# A nanobody on the helical face of an MIT domain

The surface this nanobody covers is mostly helical, with phenylalanines, alanines and a methionine flanked by glutamates. It belongs to an MIT domain-containing protein from Saprolegniaceae. The structures and binding effects described here are computed estimates, and none has been measured.

Target: MNYGEAMTLVETAVAAEERGQYERAAQEYFMAASALQSAVQSESSPKIQQLLVVKAQQVEQWATNLFAWLAEGQPGAPPLRM

Starting nanobody: QVQLVESGGGLVQAGGSLRLSCAASGSIGRLIVMGWYRQAPGKQRELVATINSDGGTRYADSVKGRFTISRDNAKNTVYLQMNSLKPEDTAVYYCRHDAVENFRLVGYWGQGTQVTVSS

The two are predicted to dock like this:
Amino acid sequence: MNYGEAMTLVETAVAAEERGQYERAAQEYFMAASALQSAVQSESSPKIQQLLVVKAQQVEQWATNLFAWLAEGQPGAPPLRM
Amino acid sequence: QVQLVESGGGLVQAGGSLRLSCAASGSIGRLIVMGWYRQAPGKQRELVATINSDGGTRYADSVKGRFTISRDNAKNTVYLQMNSLKPEDTAVYYCRHDAVENFRLVGYWGQGTQVTVSS
């Protein structure tokens, strides 16, 4: 999966989250983060490699926060994307 | 497959302390949350404490200030330090791990360990 396809999956995950489909959103965020990490290996520009790593970590954190919230029984409001 | 093994339960007098341990065996995915739940006779299983991968903790109001959850990531082990125990803490305590495997959240339960707090 290339960068563009990974970011399309991020957008799909955001839409699912906005519809309250939190488990699906968390799954899709995690898949997108994995795809972004994989894209690092096919990228030759060190600047772009670093942007991919930073984005992958951000998206993975969003997935992790949603999964934790789900595992804890959805206490309070869903976690914010930051 | 993955097995969670609890230890450290038993009989203790009110005011006493116990330390529960839970270790995972087998190949487990990326751990997101580890936690402790309990079930007293005739009651539903309830959350006692959780610890997430960033170290954030959450406690049931009834145990705040008395119980402390901690983890050893190298051993995939979660602990529950239980102080100032009361008879109402009597229950079977269950360990739970929530992991991501194949992009899905997968929960694993231990078989439980009995904690009995006498007056």

Numbering runs sequentially along each chain, without an antibody scheme. Swapped residues are always the binder's, and the partners they touch are the target's. Each mutant is built on, and compared with, the best so far, called the working design.

## Lysine in place of Arg30, leucine in place of Val100

For the Lys30/Leu100 mutant, predicted binding weakens. In the starting design, Arg30 of CDR1 lies against the target's Phe30 and forms a salt bridge with Glu60, while Val100 of CDR3 meets Phe30 and Phe67. Lysine keeps the charge with less reach, and leucine adds bulk. Either might disturb the fit, but the mutant's pose is too uncertain to tell.

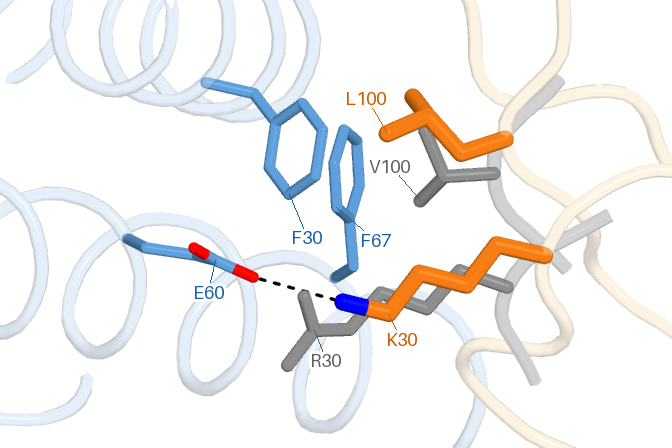
Lys30 and Leu100 near Phe30, Glu60 and Phe67, with old side chains gray, new ones orange and target residues blue. Here and below, any dashes link polar atoms that lie close in one sampled model; only those that persist from model to model count as bonds in the text.

## Asparagine in place of Arg58, aspartate in place of Glu101

The computed outcome of Asn58 with Asp101 is strongly negative for binding, and no reliable pose emerges. Arg58 of CDR2 rests on the target's Pro75, whereas Glu101 has no steady partner. Losing arginine's length and charge is the likelier cause.

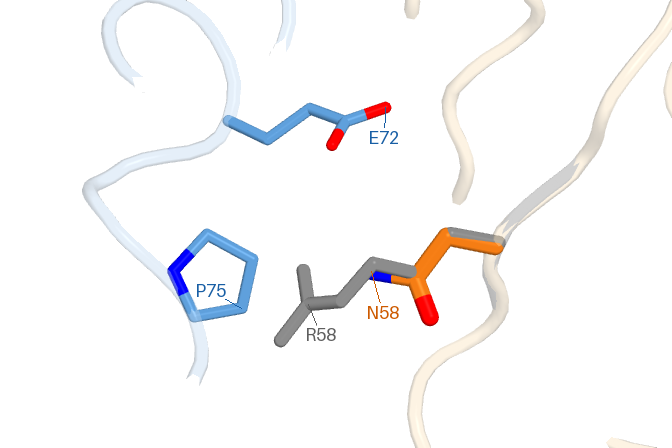
The Asn58 swap near Glu72 and Pro75, overlaid on the earlier pose.

## Serine in place of Gly56, asparagine in place of Arg58

Ser56 with Asn58 is predicted to give a much looser binder, again of uncertain placement. Gly56 makes no lasting contact. Two large setbacks sharing Asn58 point toward that swap, though losing glycine's flexibility may also matter.

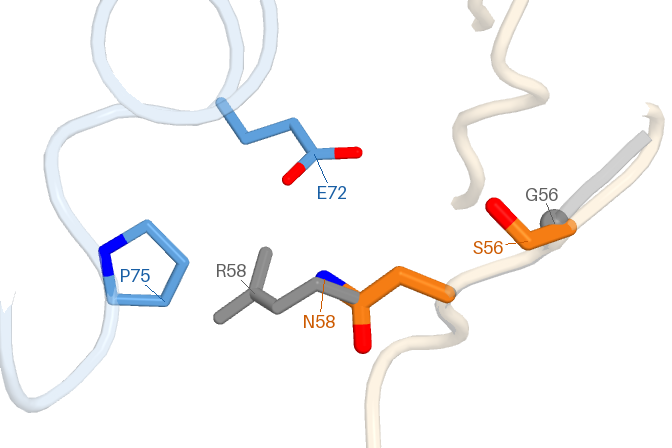
The Ser56 and Asn58 swaps near Glu72 and Pro75, overlaid on the earlier pose.

## Arginine in place of both Ser53 and Leu105

Arg53 and Arg105 together seem to hurt modelled binding badly. Ser53 only grazes Thr64, but Leu105 of CDR3 sits on Phe67 and Ala71. A charge on that nonpolar patch is plausibly costly, although there is no dependable pose to confirm it.

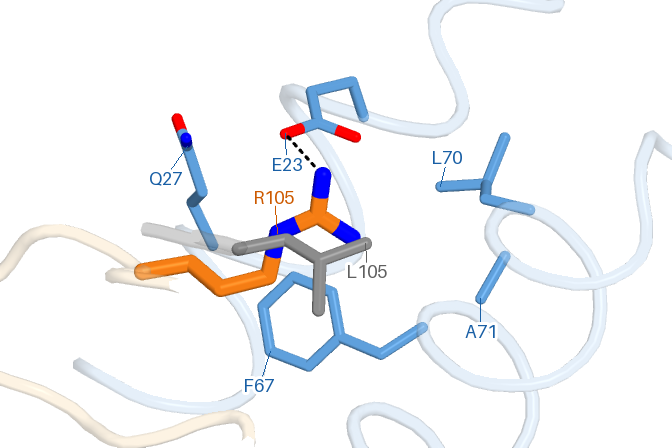
The Arg105 swap near Glu23, Gln27, Phe67, Leu70 and Ala71.

## Isoleucine in place of Val33, histidine in place of Thr50

With Ile33 and His50, predicted binding falls sharply and the pose is unresolved. Val33 of CDR1 fits against Ala68 and Ala71, and Thr50 brushes Glu72. Alanines let a helix approach closely, so larger side chains may lack room.

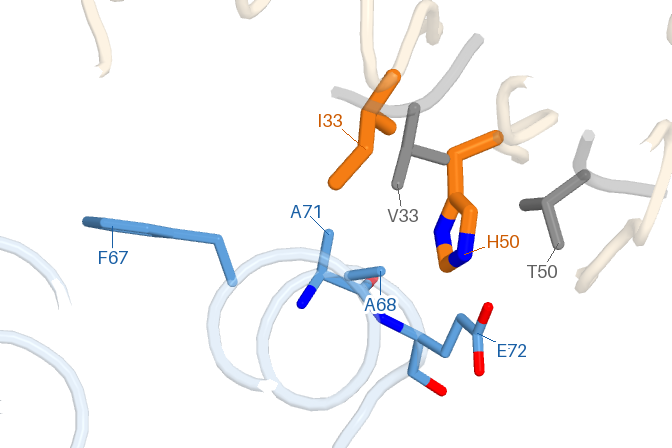
The Ile33 and His50 swaps near Phe67, Ala68, Ala71 and Glu72.

## Leucine in place of Asp54, tyrosine in place of Asp98

The computed outcome of Leu54 with Tyr98 is positive for binding. Asp54 of CDR2 has no steady partner, but leucine reaches Gln61 and Thr64, presumably covering their nonpolar portions. Tyr98 touches Ala71, as aspartate does, and the binder's Arg58 gains contact with Glu72. Leucine's new packing is an attractive explanation, though unseparated from Tyr98. Both swaps enter the working design.

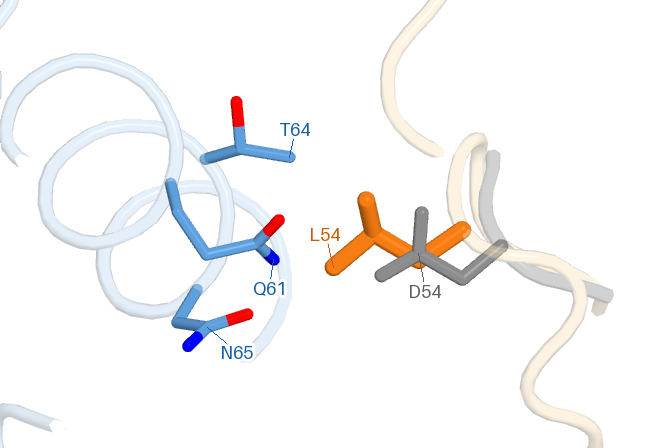
The Leu54 swap near Gln61, Thr64 and Asn65.

## Lysine in place of Arg58, tyrosine in place of Asn102

The Lys58/Tyr102 mutant is expected to bind more loosely. In the working design, Arg58 both lies against Glu72 and forms a salt bridge with it; lysine keeps only the packing. Neither residue at 102 engages the target steadily. Positive charge alone may not replace arginine's broad guanidinium group.

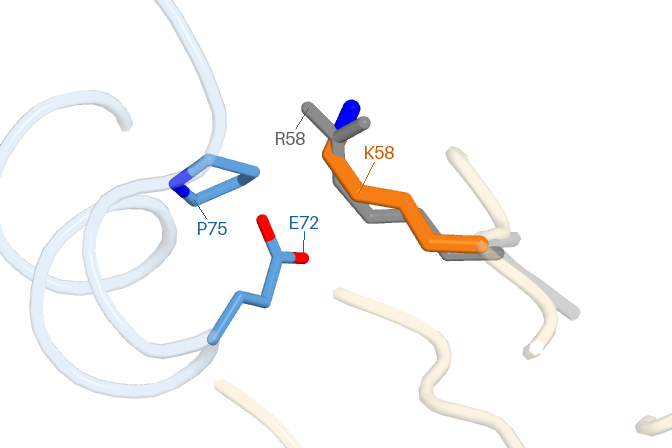
The Lys58 swap near Glu72 and Pro75.

## Alanine in place of Leu54, tyrosine in place of Arg58

Ala54 with Tyr58 appears very harmful to predicted binding, leaving no trustworthy pose. Alanine offers little to cover Gln61 and Thr64, and tyrosine cannot form a salt bridge with Glu72. Both CDR2 contacts are probably compromised.

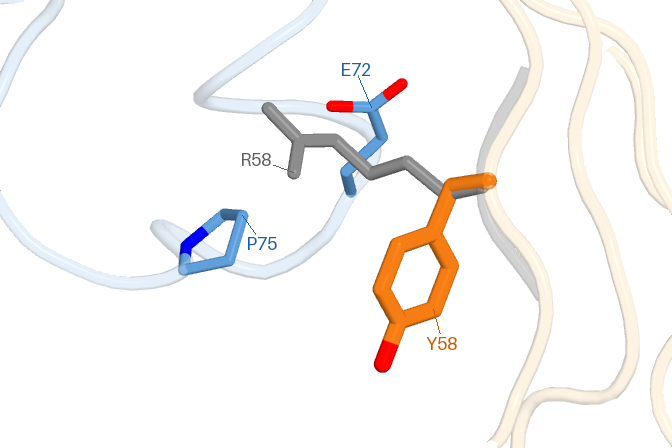
The Tyr58 swap near Glu72 and Pro75, overlaid on the earlier pose.

## Histidine in place of Arg30, methionine in place of Phe103

For His30 with Met103, modelled affinity drops steeply and placement is uncertain. Histidine is shorter than arginine and mostly neutral, a poor substitute opposite Glu60. Phe103 of CDR3 spreads over the target's Phe30, Met31 and Ser34, which flexible methionine may cover less well.

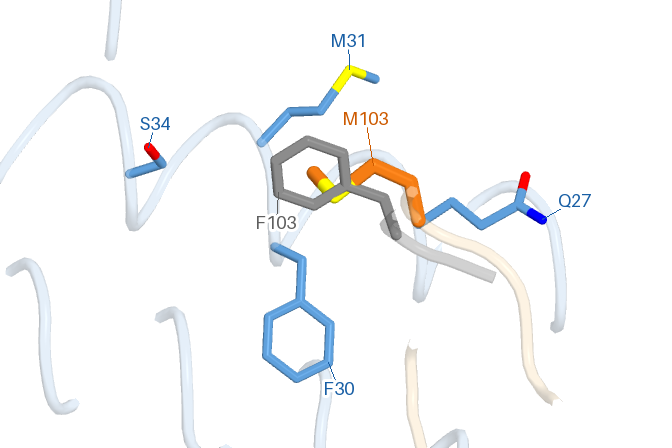
The Met103 swap near Gln27, Phe30, Met31 and Ser34.

## Phenylalanine in place of Tyr98, isoleucine in place of Leu105

Phe98 with Ile105 computes as unfavorable for binding. Phe98 adds Phe67 to its Ala71 contact, while Ile105 keeps Phe67 but trades Ala71 for Phe30. The pose shifts: the binder's Arg30 leaves Phe30, Val100 leaves Phe67, and Arg58 loses its salt bridge. The local gains apparently fail to repay these losses.

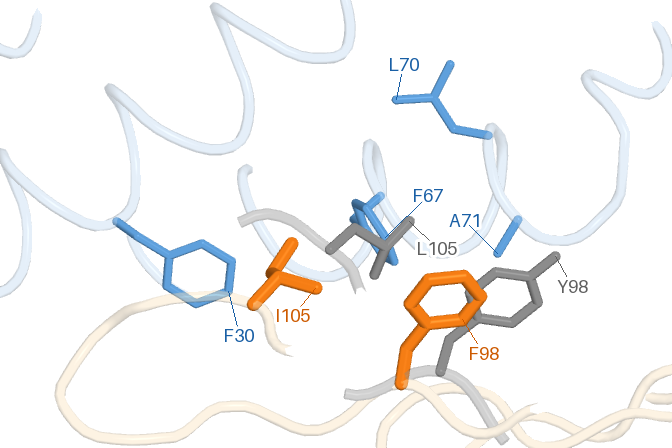
The Phe98 and Ile105 swaps near Phe30, Phe67, Leu70 and Ala71.

## Glycine in place of Leu54, leucine in place of Val100

Gly54 with Leu100 yields a looser predicted binder. Glycine gives up the packing on Gln61 and Thr64. Leu100 meets the same two phenylalanines as valine, but the binder's Arg30 loses its contact with Phe30. Lost packing is a reasonable explanation.

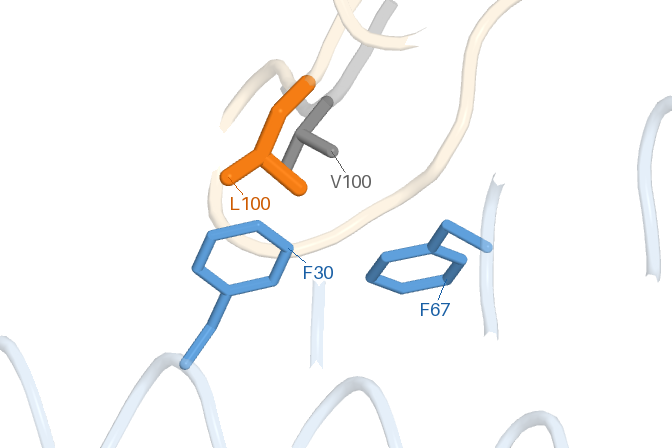
The Leu100 swap near Phe30 and Phe67.

## Leucine in place of Tyr98, tyrosine in place of Phe103

Leu98 and Tyr103 together seem to hurt computed binding. Leu98 still touches Ala71, and Tyr103 still covers Phe30, Met31 and Ser34, so the contacts do not explain the result.

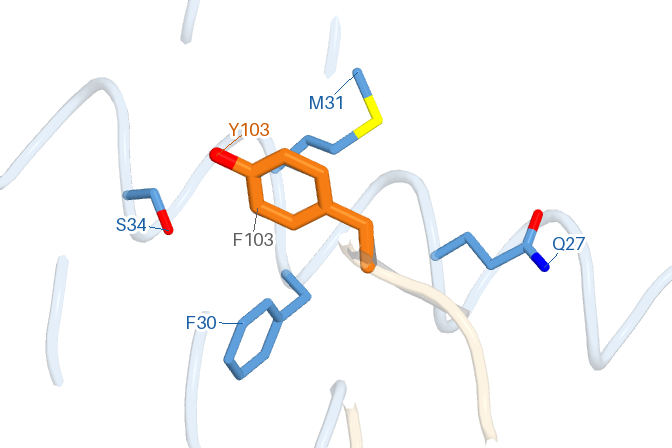
The Tyr103 swap near Gln27, Phe30, Met31 and Ser34.

## Serine in place of Arg30, lysine in place of Arg58

For Ser30 with Lys58, predicted binding declines. Serine holds neither Phe30 nor Glu60, and lysine only skims Glu72 and Pro75. Both salt bridges are gone, which probably accounts for the loss.

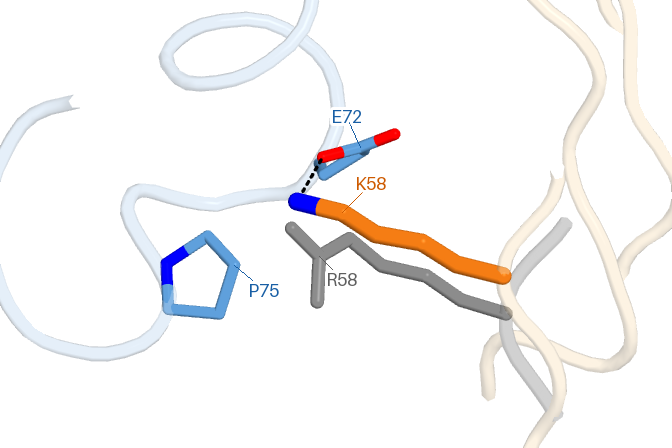
The Lys58 swap near Glu72 and Pro75.

## Tyrosine in place of Thr50, histidine in place of Leu54

The modelled effect of Tyr50 with His54 on binding is negative. Tyr50 keeps the hydrogen bond that Thr50 makes to Glu72 in the working design, and adds packing there. His54 touches and hydrogen-bonds to Gln61 but releases Thr64. The binder's Arg30 and Arg58 stop packing on Phe30 and Glu72, respectively, which may outweigh the additions.

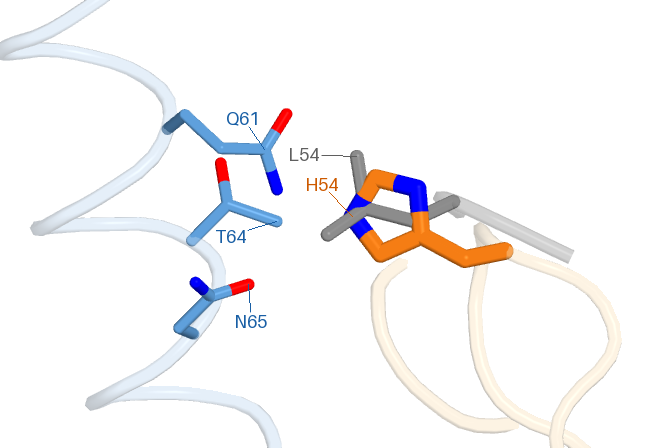
The His54 swap near Gln61, Thr64 and Asn65.

## Aspartate in place of Arg30, phenylalanine in place of Val33

Asp30 with Phe33 is predicted to make a far looser binder, without a credible pose. Aspartate would probably repel Glu60, arginine's former partner, and a phenyl ring may crowd Ala68 and Ala71, where valine fits.

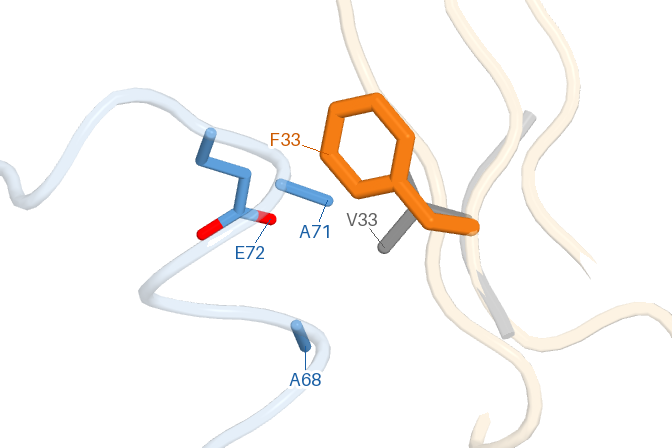
The Phe33 swap near Ala68, Ala71 and Glu72, overlaid on the earlier pose.

## Aspartate in place of both Ser53 and Tyr98

Asp53 and Asp98 together appear to help predicted binding greatly, and both are kept. Asp53 grazes Thr64 just as serine does, and Asp98, the starting residue restored, touches Ala71 just as tyrosine does. These contacts leave the gain unexplained, and neither swap can be credited alone.

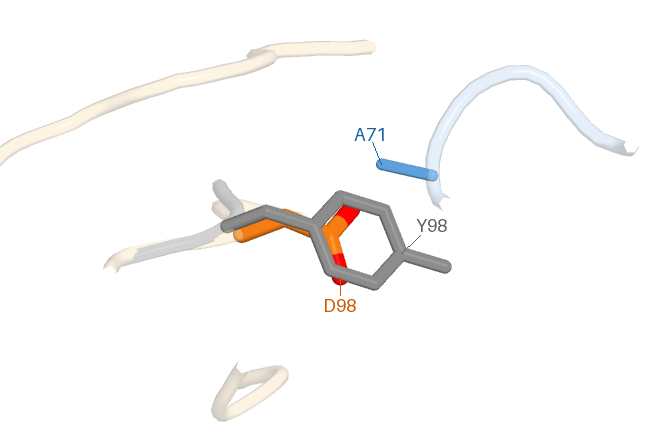
The Asp98 swap near Ala71.

## The resulting design

This last mutant is the best overall: QVQLVESGGGLVQAGGSLRLSCAASGSIGRLIVMGWYRQAPGKQRELVATINDLGGTRYADSVKGRFTISRDNAKNTVYLQMNSLKPEDTAVYYCRHDAVENFRLVGYWGQGTQVTVSS

It differs from the start only by aspartate in place of Ser53 and leucine in place of Asp54. Its predicted binding is far better, with moderate confidence in the interface. The binder's Asn52 hydrogen-bonds to Glu72, but Leu54 is not among the steady contacts here, so its earlier packing may not be the whole explanation.

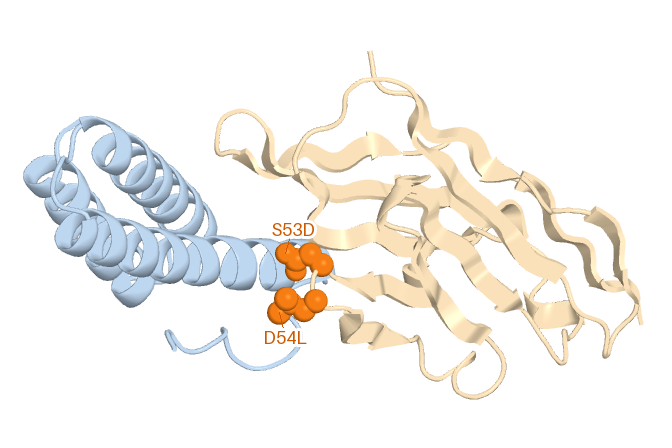
The final complex, target pale blue and binder pale orange, with side chains that differ from the start as orange spheres.

## What the target wants

The predictions favor a closely fitted nonpolar center. The binder's Ile32 covers Thr64, Phe67 and Ala68, and compact Val33 faces Ala68 and Ala71. Val100, Phe103 and Leu105 supply aliphatic and aromatic surface around the target's Phe30 and Phe67.

On the flanks, they favor arginine at binder positions 30 and 58, opposite Glu60 and Glu72, with Asn52 as a further polar partner for Glu72. Every mutant replacing either arginine fares worse, even with lysine. The preferred combination also has Asp53, Leu54 and Asp98, so contact with Ala71 does not demand a hydrophobic residue at 98.

Because all swaps come in pairs, single-position preferences remain inferences. The models argue against extra bulk at binder positions 33, 50 and 100, replacing Phe103, charge or beta-branching at 105, and new contacts that cost the arginines their partners.